# Editing a minibinder against a Cellulomonas YCII-related domain-containing protein

Target: MSTTTTWTVLLYGDEASWKALDGPALEALDASHRTFVARCAADGHEILASEQLEYAATARVVRRSAGRPAAPTDGPFAETAEQLGGFYLVRTADGVALAQLVAEVLTEDADIRPSVDHSA

Starting binder, 83 residues: SPSPEQREADLERLRELREAAANEGMTPELREEIREFLLRVIEENRDKVGYFPRNLRRYVEAGENDEVILDILDMLIALAEAQ

Structure prediction before any mutation:
């Protein structure tokens, strides 16, 4: 019986480096994602959803302050070296293989985690 | 999302276009036919095709790089074959 689970691939990178990419380098980055999609299909990793996010400065940020209503503010959420740039939501029987594929094909840093299993 | 019948029809058409490109090259007529069909397939599969950090539609609409267009076509064939 299939033992697939859903994994989220959170992709991070340095936004200044992304903004500096020119034609050939940008095409190589885009091509790596096309390869990833094709390899997921071939290897039985089912992409359920994906998005590329706008840069963090465009975000609306909601925080909880002690005892005060939270009003949205502009991003980024945190001043960190890398910012969240996008994600893939992937159903697979082999999350370890999925992570190896991310490492092999993509160039972004990634945090790859399974969904909580609510069925057990 | 497309029905199983639509997915099979799309796959058959993708293969036809890829074969025509291989046999005849990217003539202006074939390029336009590929462009129009890819725009529809990309939209039908927008949640499954990866376009981080670039939008697949942008490359197809520009139509300036045949190698990229064919690479996109090959990716969509792989995606359709897995379904």
């Amino acid at each position: 019986m299939s033992t697939t689970t859903t994994w989220t691939v959170l992709l991070y990178g340095d936004e200044a480096s992304w903004k500096a990419l020119d034609g050939p380098a940008l095409e190589a980055l885009d091509a790596s994602h096309r390869t990833f999609v094709a390899r997921c299909a071939a290897d039985g990793h089912e992409i359920l959803a994906s998005e590329q996010l706008e840069y963090a400065a465009t975000a609306r940020v909601v925080r909880r302050s002690a005892g005060r209503p939270a009003a949205p503010t502009d991003g980024p959420f945190a001043e960190t070296a890398e910012q969240l740039g996008g994600f893939y939501l992937v159903r697979t029987a082999d999350g370890v293989a999925l992570a190896q594929l991310v490492a092999e094909v993509l160039t972004e840093d990634a945090d790859i985690r399974p969904s909580v299993d609510h069925s057990a | 999302s497309p029905s199983p019948e639509q997915r099979e029809a799309d796959l058959e058409r993708l293969r036809e276009l890829r074969e025509a490109a291989a046999n005849e090259g990217m003539t202006p007529e074939l390029r336009e036919e590929i462009r129009e069909f890819l725009l529809r397939v990309i939209e039908e599969n927008r949640d499954k095709v990866g376009y981080f950090p670039r939008n697949l539609r942008r490359y197809v609409e520009a139509g300036e790089n045949d190698e990229v267009i064919l690479d996109i076509l090959d990716m969509l064939i792989a995606l359709a074959e897995a379904q």

The target site spans a helical face, including Asp30, His33, Arg34 and Val37, and neighbouring strands carrying Leu11, Ser50 and Tyr88. All structures and binding effects here come from computation, not experiment.

Each design edits the incumbent, the best binder so far, which stays unless a replacement is announced. Residues are the binder's unless labelled as the target's.

## p.Lys48Met + p.Gly50Ala

Lys48 grazes target Glu46 and Ile47, and Gly50 brushes target Ser50. If I introduce these edits, does predicted binding go down?

Result: Yes, the prediction drops. Met48 finds no lasting partner, and Asp47 loses its backbone hydrogen bond to target Ser50. The loop may need glycine's flexibility.

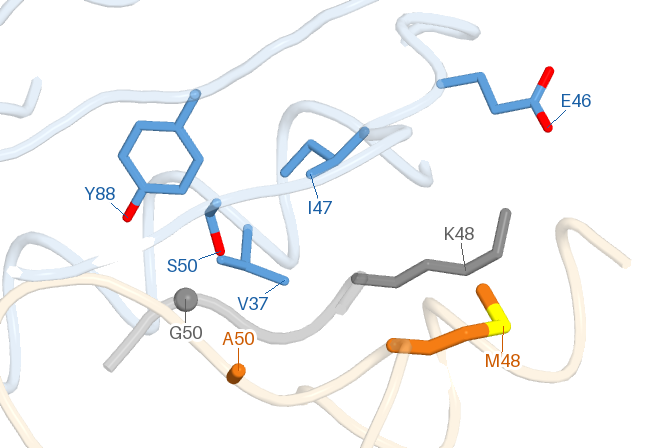
p.Lys48Met + p.Gly50Ala near target Glu46, Ile47 and Ser50, with old side chains gray, new ones orange and target residues blue. Only one of the repeated predictions is pictured each time, with dashes for its possible hydrogen bonds; the text follows the consensus of the predictions, so the two can differ.

## p.Gly50Trp + p.Tyr51Gln + p.Arg54Val

Gly50, Tyr51 and Arg54 touch lightly around target Ser50, Gln52 and Asp30. Imagine this variant beside the incumbent: how would its predicted affinity compare?

Result: Lower predicted affinity. Val54 packs against target His33 and Arg34, but Gln51 makes no stable contact and Asp47's backbone bond disappears, suggesting a disturbed loop.

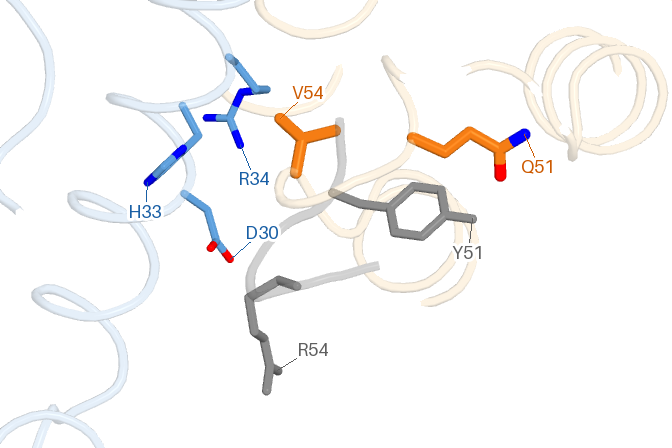
p.Tyr51Gln + p.Arg54Val near target Asp30, His33 and Arg34, with the old binder overlaid on the new pose.

## p.Asp47Ile + p.Lys48Arg + p.Asp71Asn

Asp47 bonds to target Ser50's backbone, Lys48 grazes that strand, and Asp71 salt-bridges target Arg34. In which direction do these edits push predicted binding?

Result: Sharply downward in the model. Positions 47 and 48 disengage, while neutral Asn71 hydrogen-bonds to target Arg34 and Thr35 without charge pairing. Either loss could matter.

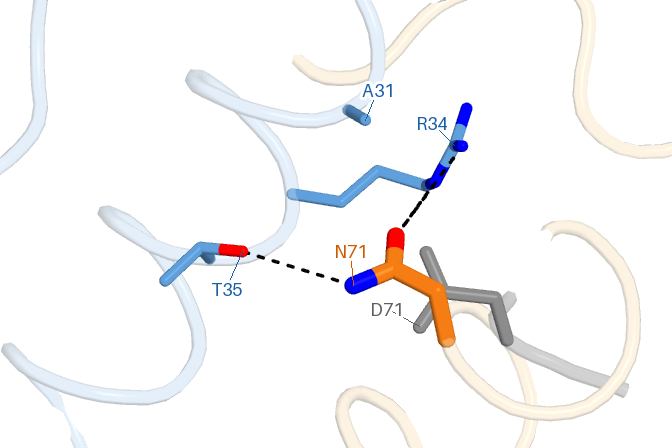
p.Asp71Asn beside target Ala31, Arg34 and Thr35.

## p.Pro53Gln + p.Met75Phe + p.Ala82Phe

Pro53 rests on target Asp30, Met75 on target Arg34 and Val37, and Ala82 on target Ala41. Does predicted binding fall?

Result: Yes, the prediction falls steeply. Both phenylalanines pack, but Gln53 detaches, Ala78 leaves target Ala38, and Asp47's backbone bond breaks. Bulky rings may displace helix 4.

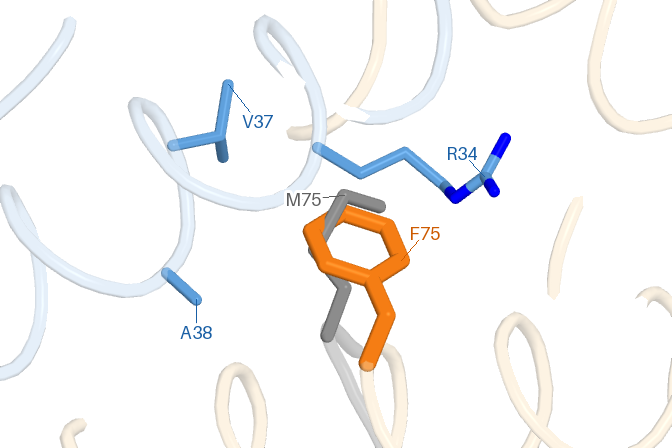
p.Met75Phe beside target Arg34, Val37 and Ala38.

## p.Tyr51Phe + p.Leu56Ile + p.Met75Ser

Tyr51 brushes target Gln52, while Leu56 and Met75 lie against target Arg34. How would this version's predicted affinity compare?

Result: Far lower predicted affinity, with no reliable pose. Serine's small polar side chain plausibly cannot replace methionine's packing, though all three edits are suspects.

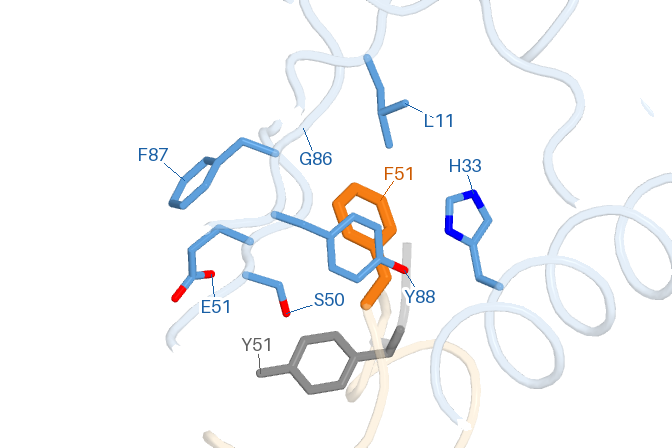
p.Tyr51Phe with target Leu11, His33, Ser50 and Tyr88.

## p.Asp47Val + p.Tyr59Arg

Asp47 bonds to target Ser50, and Tyr59 hydrogen-bonds to target Glu27 and Asp30. Which way does predicted binding move?

Result: Far downward, and the modelled placement is uncertain. Valine, like isoleucine earlier, branches near the backbone and may suit this helix position poorly.

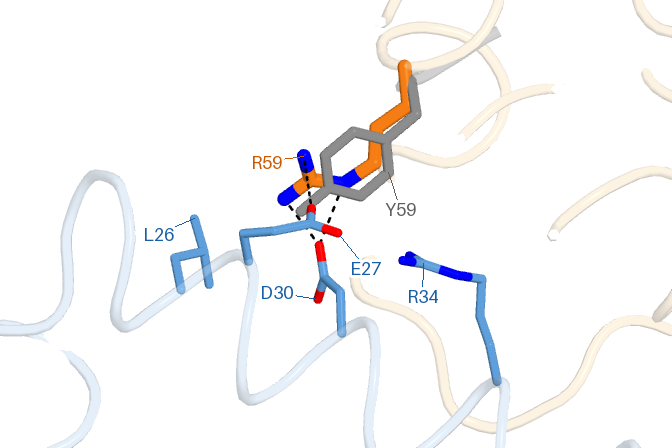
p.Tyr59Arg near target Glu27, Asp30 and Arg34.

## p.Phe52Tyr + p.Val68Ala + p.Leu79Phe

Phe52 nestles among target Leu11, His33, Gln52 and Glu108; Val68 and Leu79 skim the target helix. Does predicted binding go down?

Result: Yes, the predicted drop is large. Of those partners, Tyr52 keeps only target Gln52, perhaps because its added hydroxyl fits poorly. The other edited positions remain peripheral.

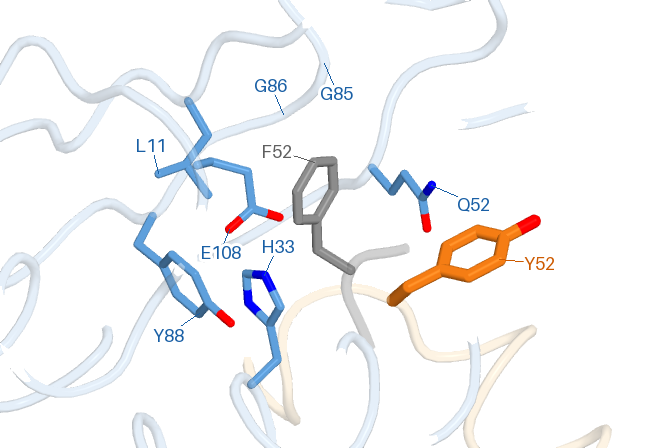
p.Phe52Tyr with target Leu11, His33, Gln52 and Glu108.

## p.Glu33Gln + p.Arg40Val + p.Asn55Arg

None of these residues touches the target consistently. Imagine changing all three: how would predicted affinity compare?

Result: Higher predicted affinity, making this the incumbent. Arg55 salt-bridges target Asp30, packs on target Leu26 and hydrogen-bonds to target Gln52. Tyr51 now occupies the pocket around target Leu11, with Phe52 against the target helix. Gln33 and Val40 make no contacts but could help indirectly.

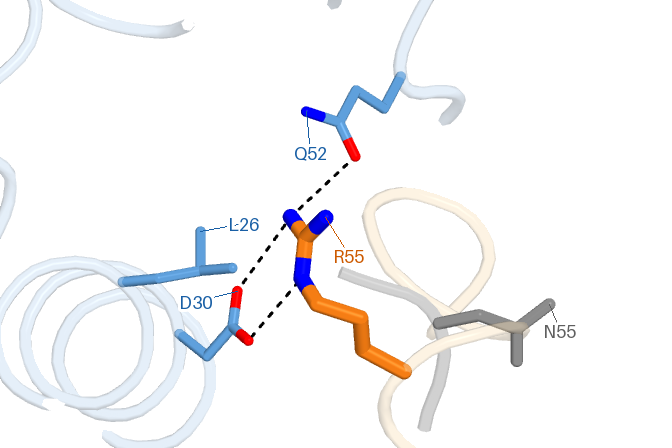
p.Asn55Arg beside target Leu26, Asp30 and Gln52.

## p.Tyr51Phe + p.Phe52Ser + p.Ala78Thr

Tyr51 fills that pocket, Phe52 covers target His33, Arg34 and Val37, and Ala78 meets target Ala38. In which direction is predicted binding pushed?

Result: Downward in the model. Phe51 and Thr78 preserve their packing, but Ser52 loses the helix, and backbone bonds from positions 47, 48 and 51 vanish. Removing Phe52's ring is a likely cost.

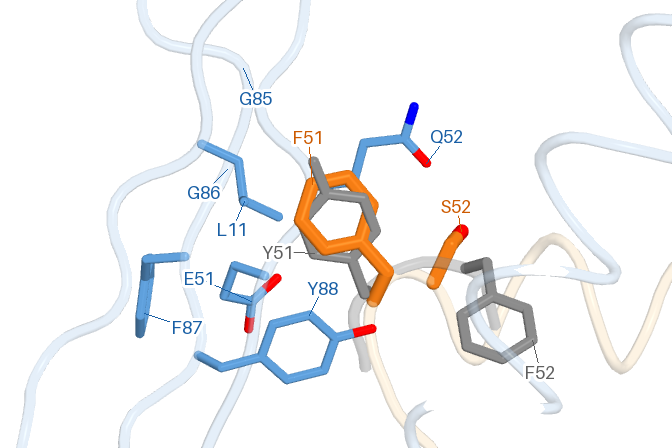
p.Tyr51Phe + p.Phe52Ser near target Leu11, Gln52 and Tyr88.

## p.Lys48Trp + p.Arg55Gln

Lys48 packs on and hydrogen-bonds to target Ile47, and Arg55 pairs with target Asp30. If I replace both, does predicted binding drop?

Result: Yes, heavily in the model. Gln55 still hydrogen-bonds to target Asp30 and Gln52, but Trp48 disengages, and Asp47 and Gly50 release target Ser50. Disruption along the strand may be the larger problem.

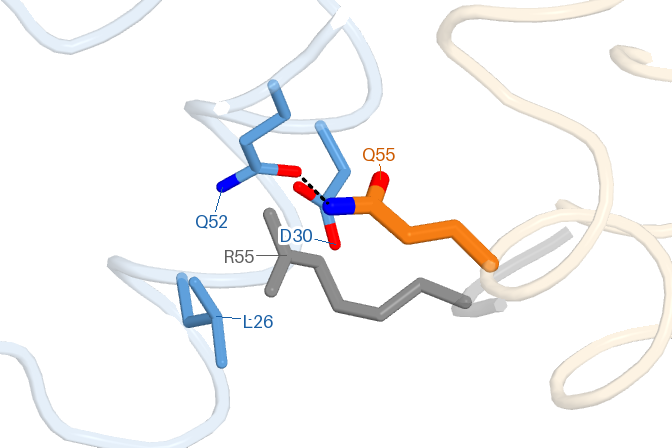
p.Arg55Gln beside target Leu26, Asp30 and Gln52.

## p.Asp47Arg + p.Val49Leu

Asp47 bonds to target Ser50, while Val49 grazes target Val37 and Ser50. How would this variant's predicted affinity compare?

Result: Higher predicted affinity, and both edits enter the incumbent. Arg47 keeps the backbone bond and packs on target Ala49, probably helped by its long, flexible chain. Lys48's hydrogen bond shifts to target Ser50, while Leu49 touches only lightly.

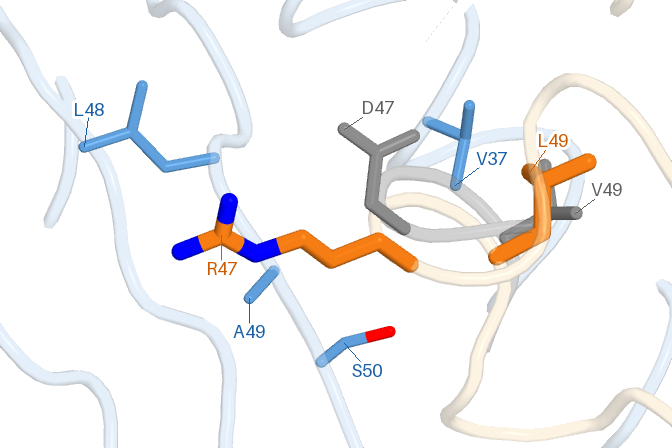
p.Asp47Arg + p.Val49Leu near target Val37, Ala49 and Ser50.

## p.Lys48Asp + p.Gly50Ala + p.Met75Ile

Lys48 and Gly50 make backbone bonds with target Ser50, and Met75 covers target Arg34 and Val37. Where do these edits push predicted binding?

Result: Steeply downward, without a dependable modelled pose. Aspartate near target Glu46, a stiffer loop or isoleucine's branching could each contribute.

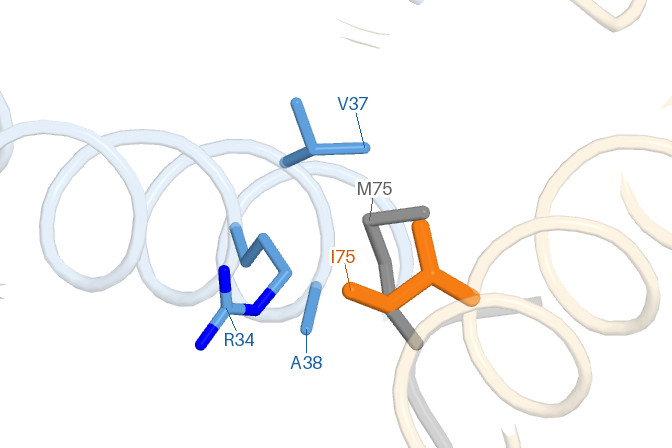
p.Met75Ile near target Arg34, Val37 and Ala38.

## p.Glu24Gly + p.Pro53Tyr + p.Ala78Pro

Glu24 and Pro53 have no lasting target partners here; Ala78 rests on target Ala38. Does predicted binding go down?

Result: No, the prediction rises, and this becomes the incumbent. Pro78 keeps target Ala38, while Gly24 and Tyr53 make no contact. Leu56, Tyr59 and Leu79 regain target Arg34, Glu27 and Val37 respectively, suggesting subtle repositioning that no single edit explains.

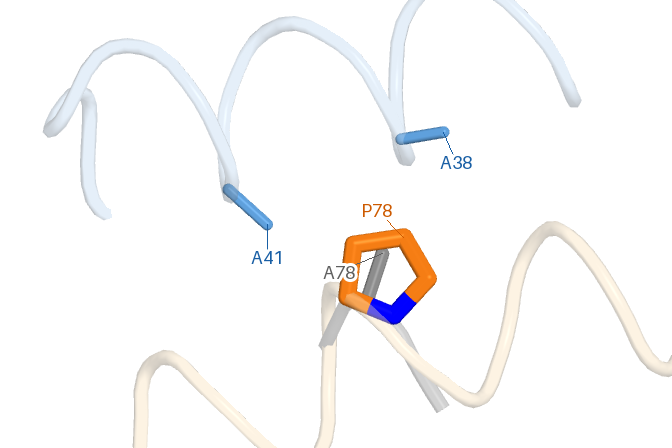
p.Ala78Pro beside target Ala38 and Ala41.

## p.Lys48Arg + p.Tyr51Leu + p.Tyr59Leu

Lys48 lies on target Ile47, Tyr51 fills the pocket, and Tyr59 bonds to target Glu27 and Asp30. How would predicted affinity compare?

Result: Much lower predicted affinity, with no trustworthy placement. Leucine may fill the pocket less well than a flat ring, although that edit is not isolated.

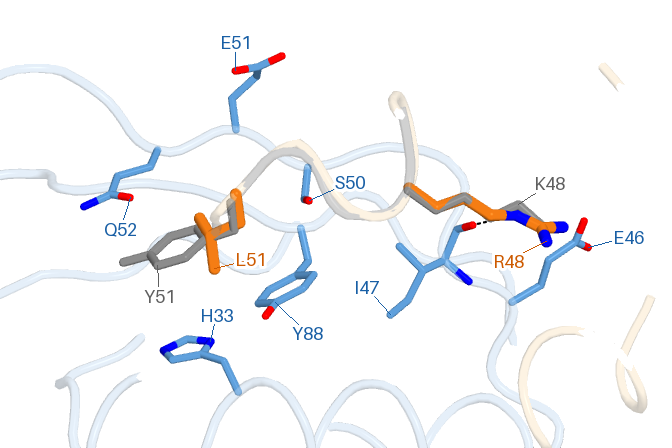
p.Lys48Arg + p.Tyr51Leu near target His33, Ile47 and Tyr88.

## p.Val68Gly + p.Asp71Glu + p.Pro78Val

Val68 brushes target Glu27 and Arg34, Asp71 packs and pairs with that arginine, and Pro78 meets target Ala38. Which way does predicted binding go?

Result: Downward in the model. Val78 adds target Ala41 and Ala42, and Glu71 keeps the salt bridge, but Gly68 detaches and helix 3 sheds contacts. Glycine may loosen helix 4.

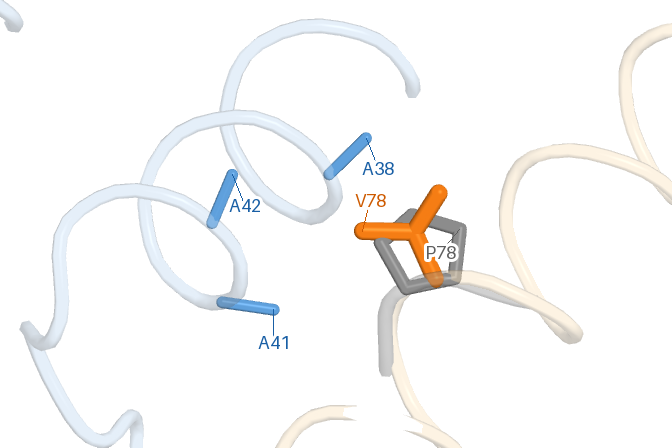
p.Pro78Val beside target Ala38, Ala41 and Ala42.

## p.Lys48Met + p.Gly50Asp + p.Phe52Thr

Lys48 and Gly50 bond to target Ser50, while Phe52 covers target His33, Arg34 and Val37. Does predicted binding fall?

Result: Yes, the predicted loss is large. Met48 preserves its contacts, but Asp50 approaches like-charged target Glu51, and Thr52 retains only target His33. Repulsion and lost packing probably combine.

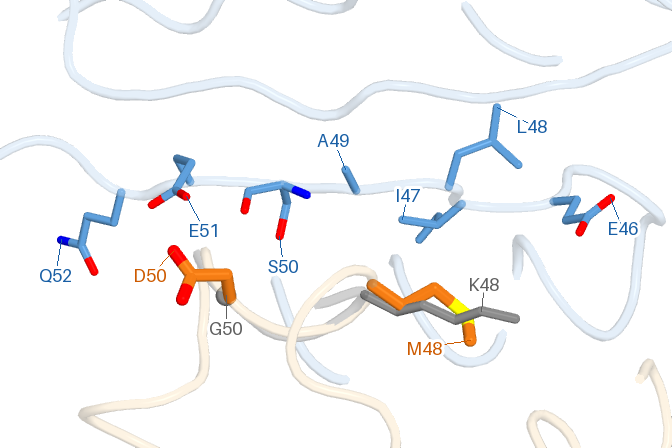
p.Lys48Met + p.Gly50Asp along target Ile47, Ser50 and Glu51.

## p.Arg55Asn + p.Tyr59Ser + p.Ala62Ser

Arg55 and Tyr59 both engage target Asp30; Ala62 has no target partner. How would this version's predicted affinity compare?

Result: Comparable predicted affinity, so the incumbent stays. Asn55 hydrogen-bonds to target Asp30, and neither serine makes contact. Arg55's salt bridge and Tyr59's bonds therefore appear dispensable in this background.

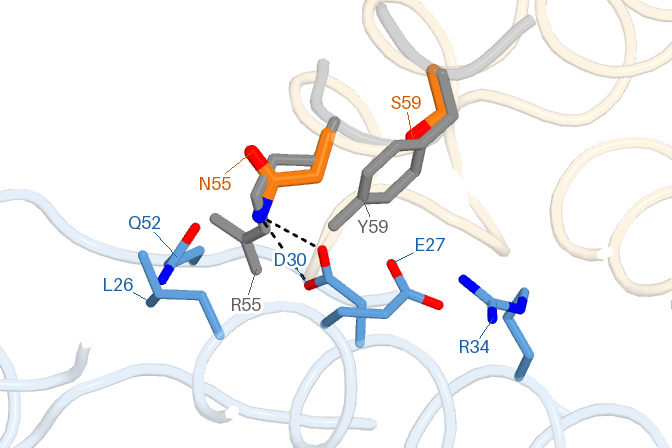
p.Arg55Asn + p.Tyr59Ser near target Glu27, Asp30 and Gln52.

## What this target wants

The best design overall: SPSPEQREADLERLRELREAAANGGMTPELREQIREFLLVVIEENRRKLGYFYRRLRRYVEAGENDEVILDILDMLIPLAEAQ

It carries p.Glu24Gly + p.Glu33Gln + p.Arg40Val + p.Asp47Arg + p.Val49Leu + p.Pro53Tyr + p.Asn55Arg + p.Ala78Pro. Its interface is confidently modelled, and its predicted binding far exceeds the start's.

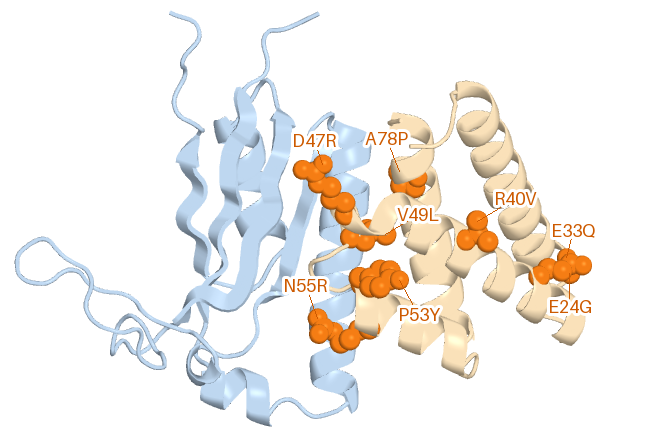
The final complex, with the target pale blue, the binder pale orange and changed side chains as orange spheres.

Because edits come in groups, individual preferences remain inferences. The predictions favor backbone hydrogen bonds to target Ser50 from Arg47, Lys48, Gly50 and Tyr51. They favor two aromatic anchors: Tyr51 among target Leu11, His33 and Tyr88, and Phe52 against the target helix. That helix also suits flexible, hydrophobic Met75, acidic Asp71 opposite target Arg34, and compact Pro78. Near target Asp30, either arginine or asparagine can serve at position 55.

The predictions disfavor designs that replace Lys48, Gly50, either aromatic anchor or Met75. They particularly caution against acid beside target Glu51, small polar residues at position 52, and side chains branched near the backbone at positions 47 and 78.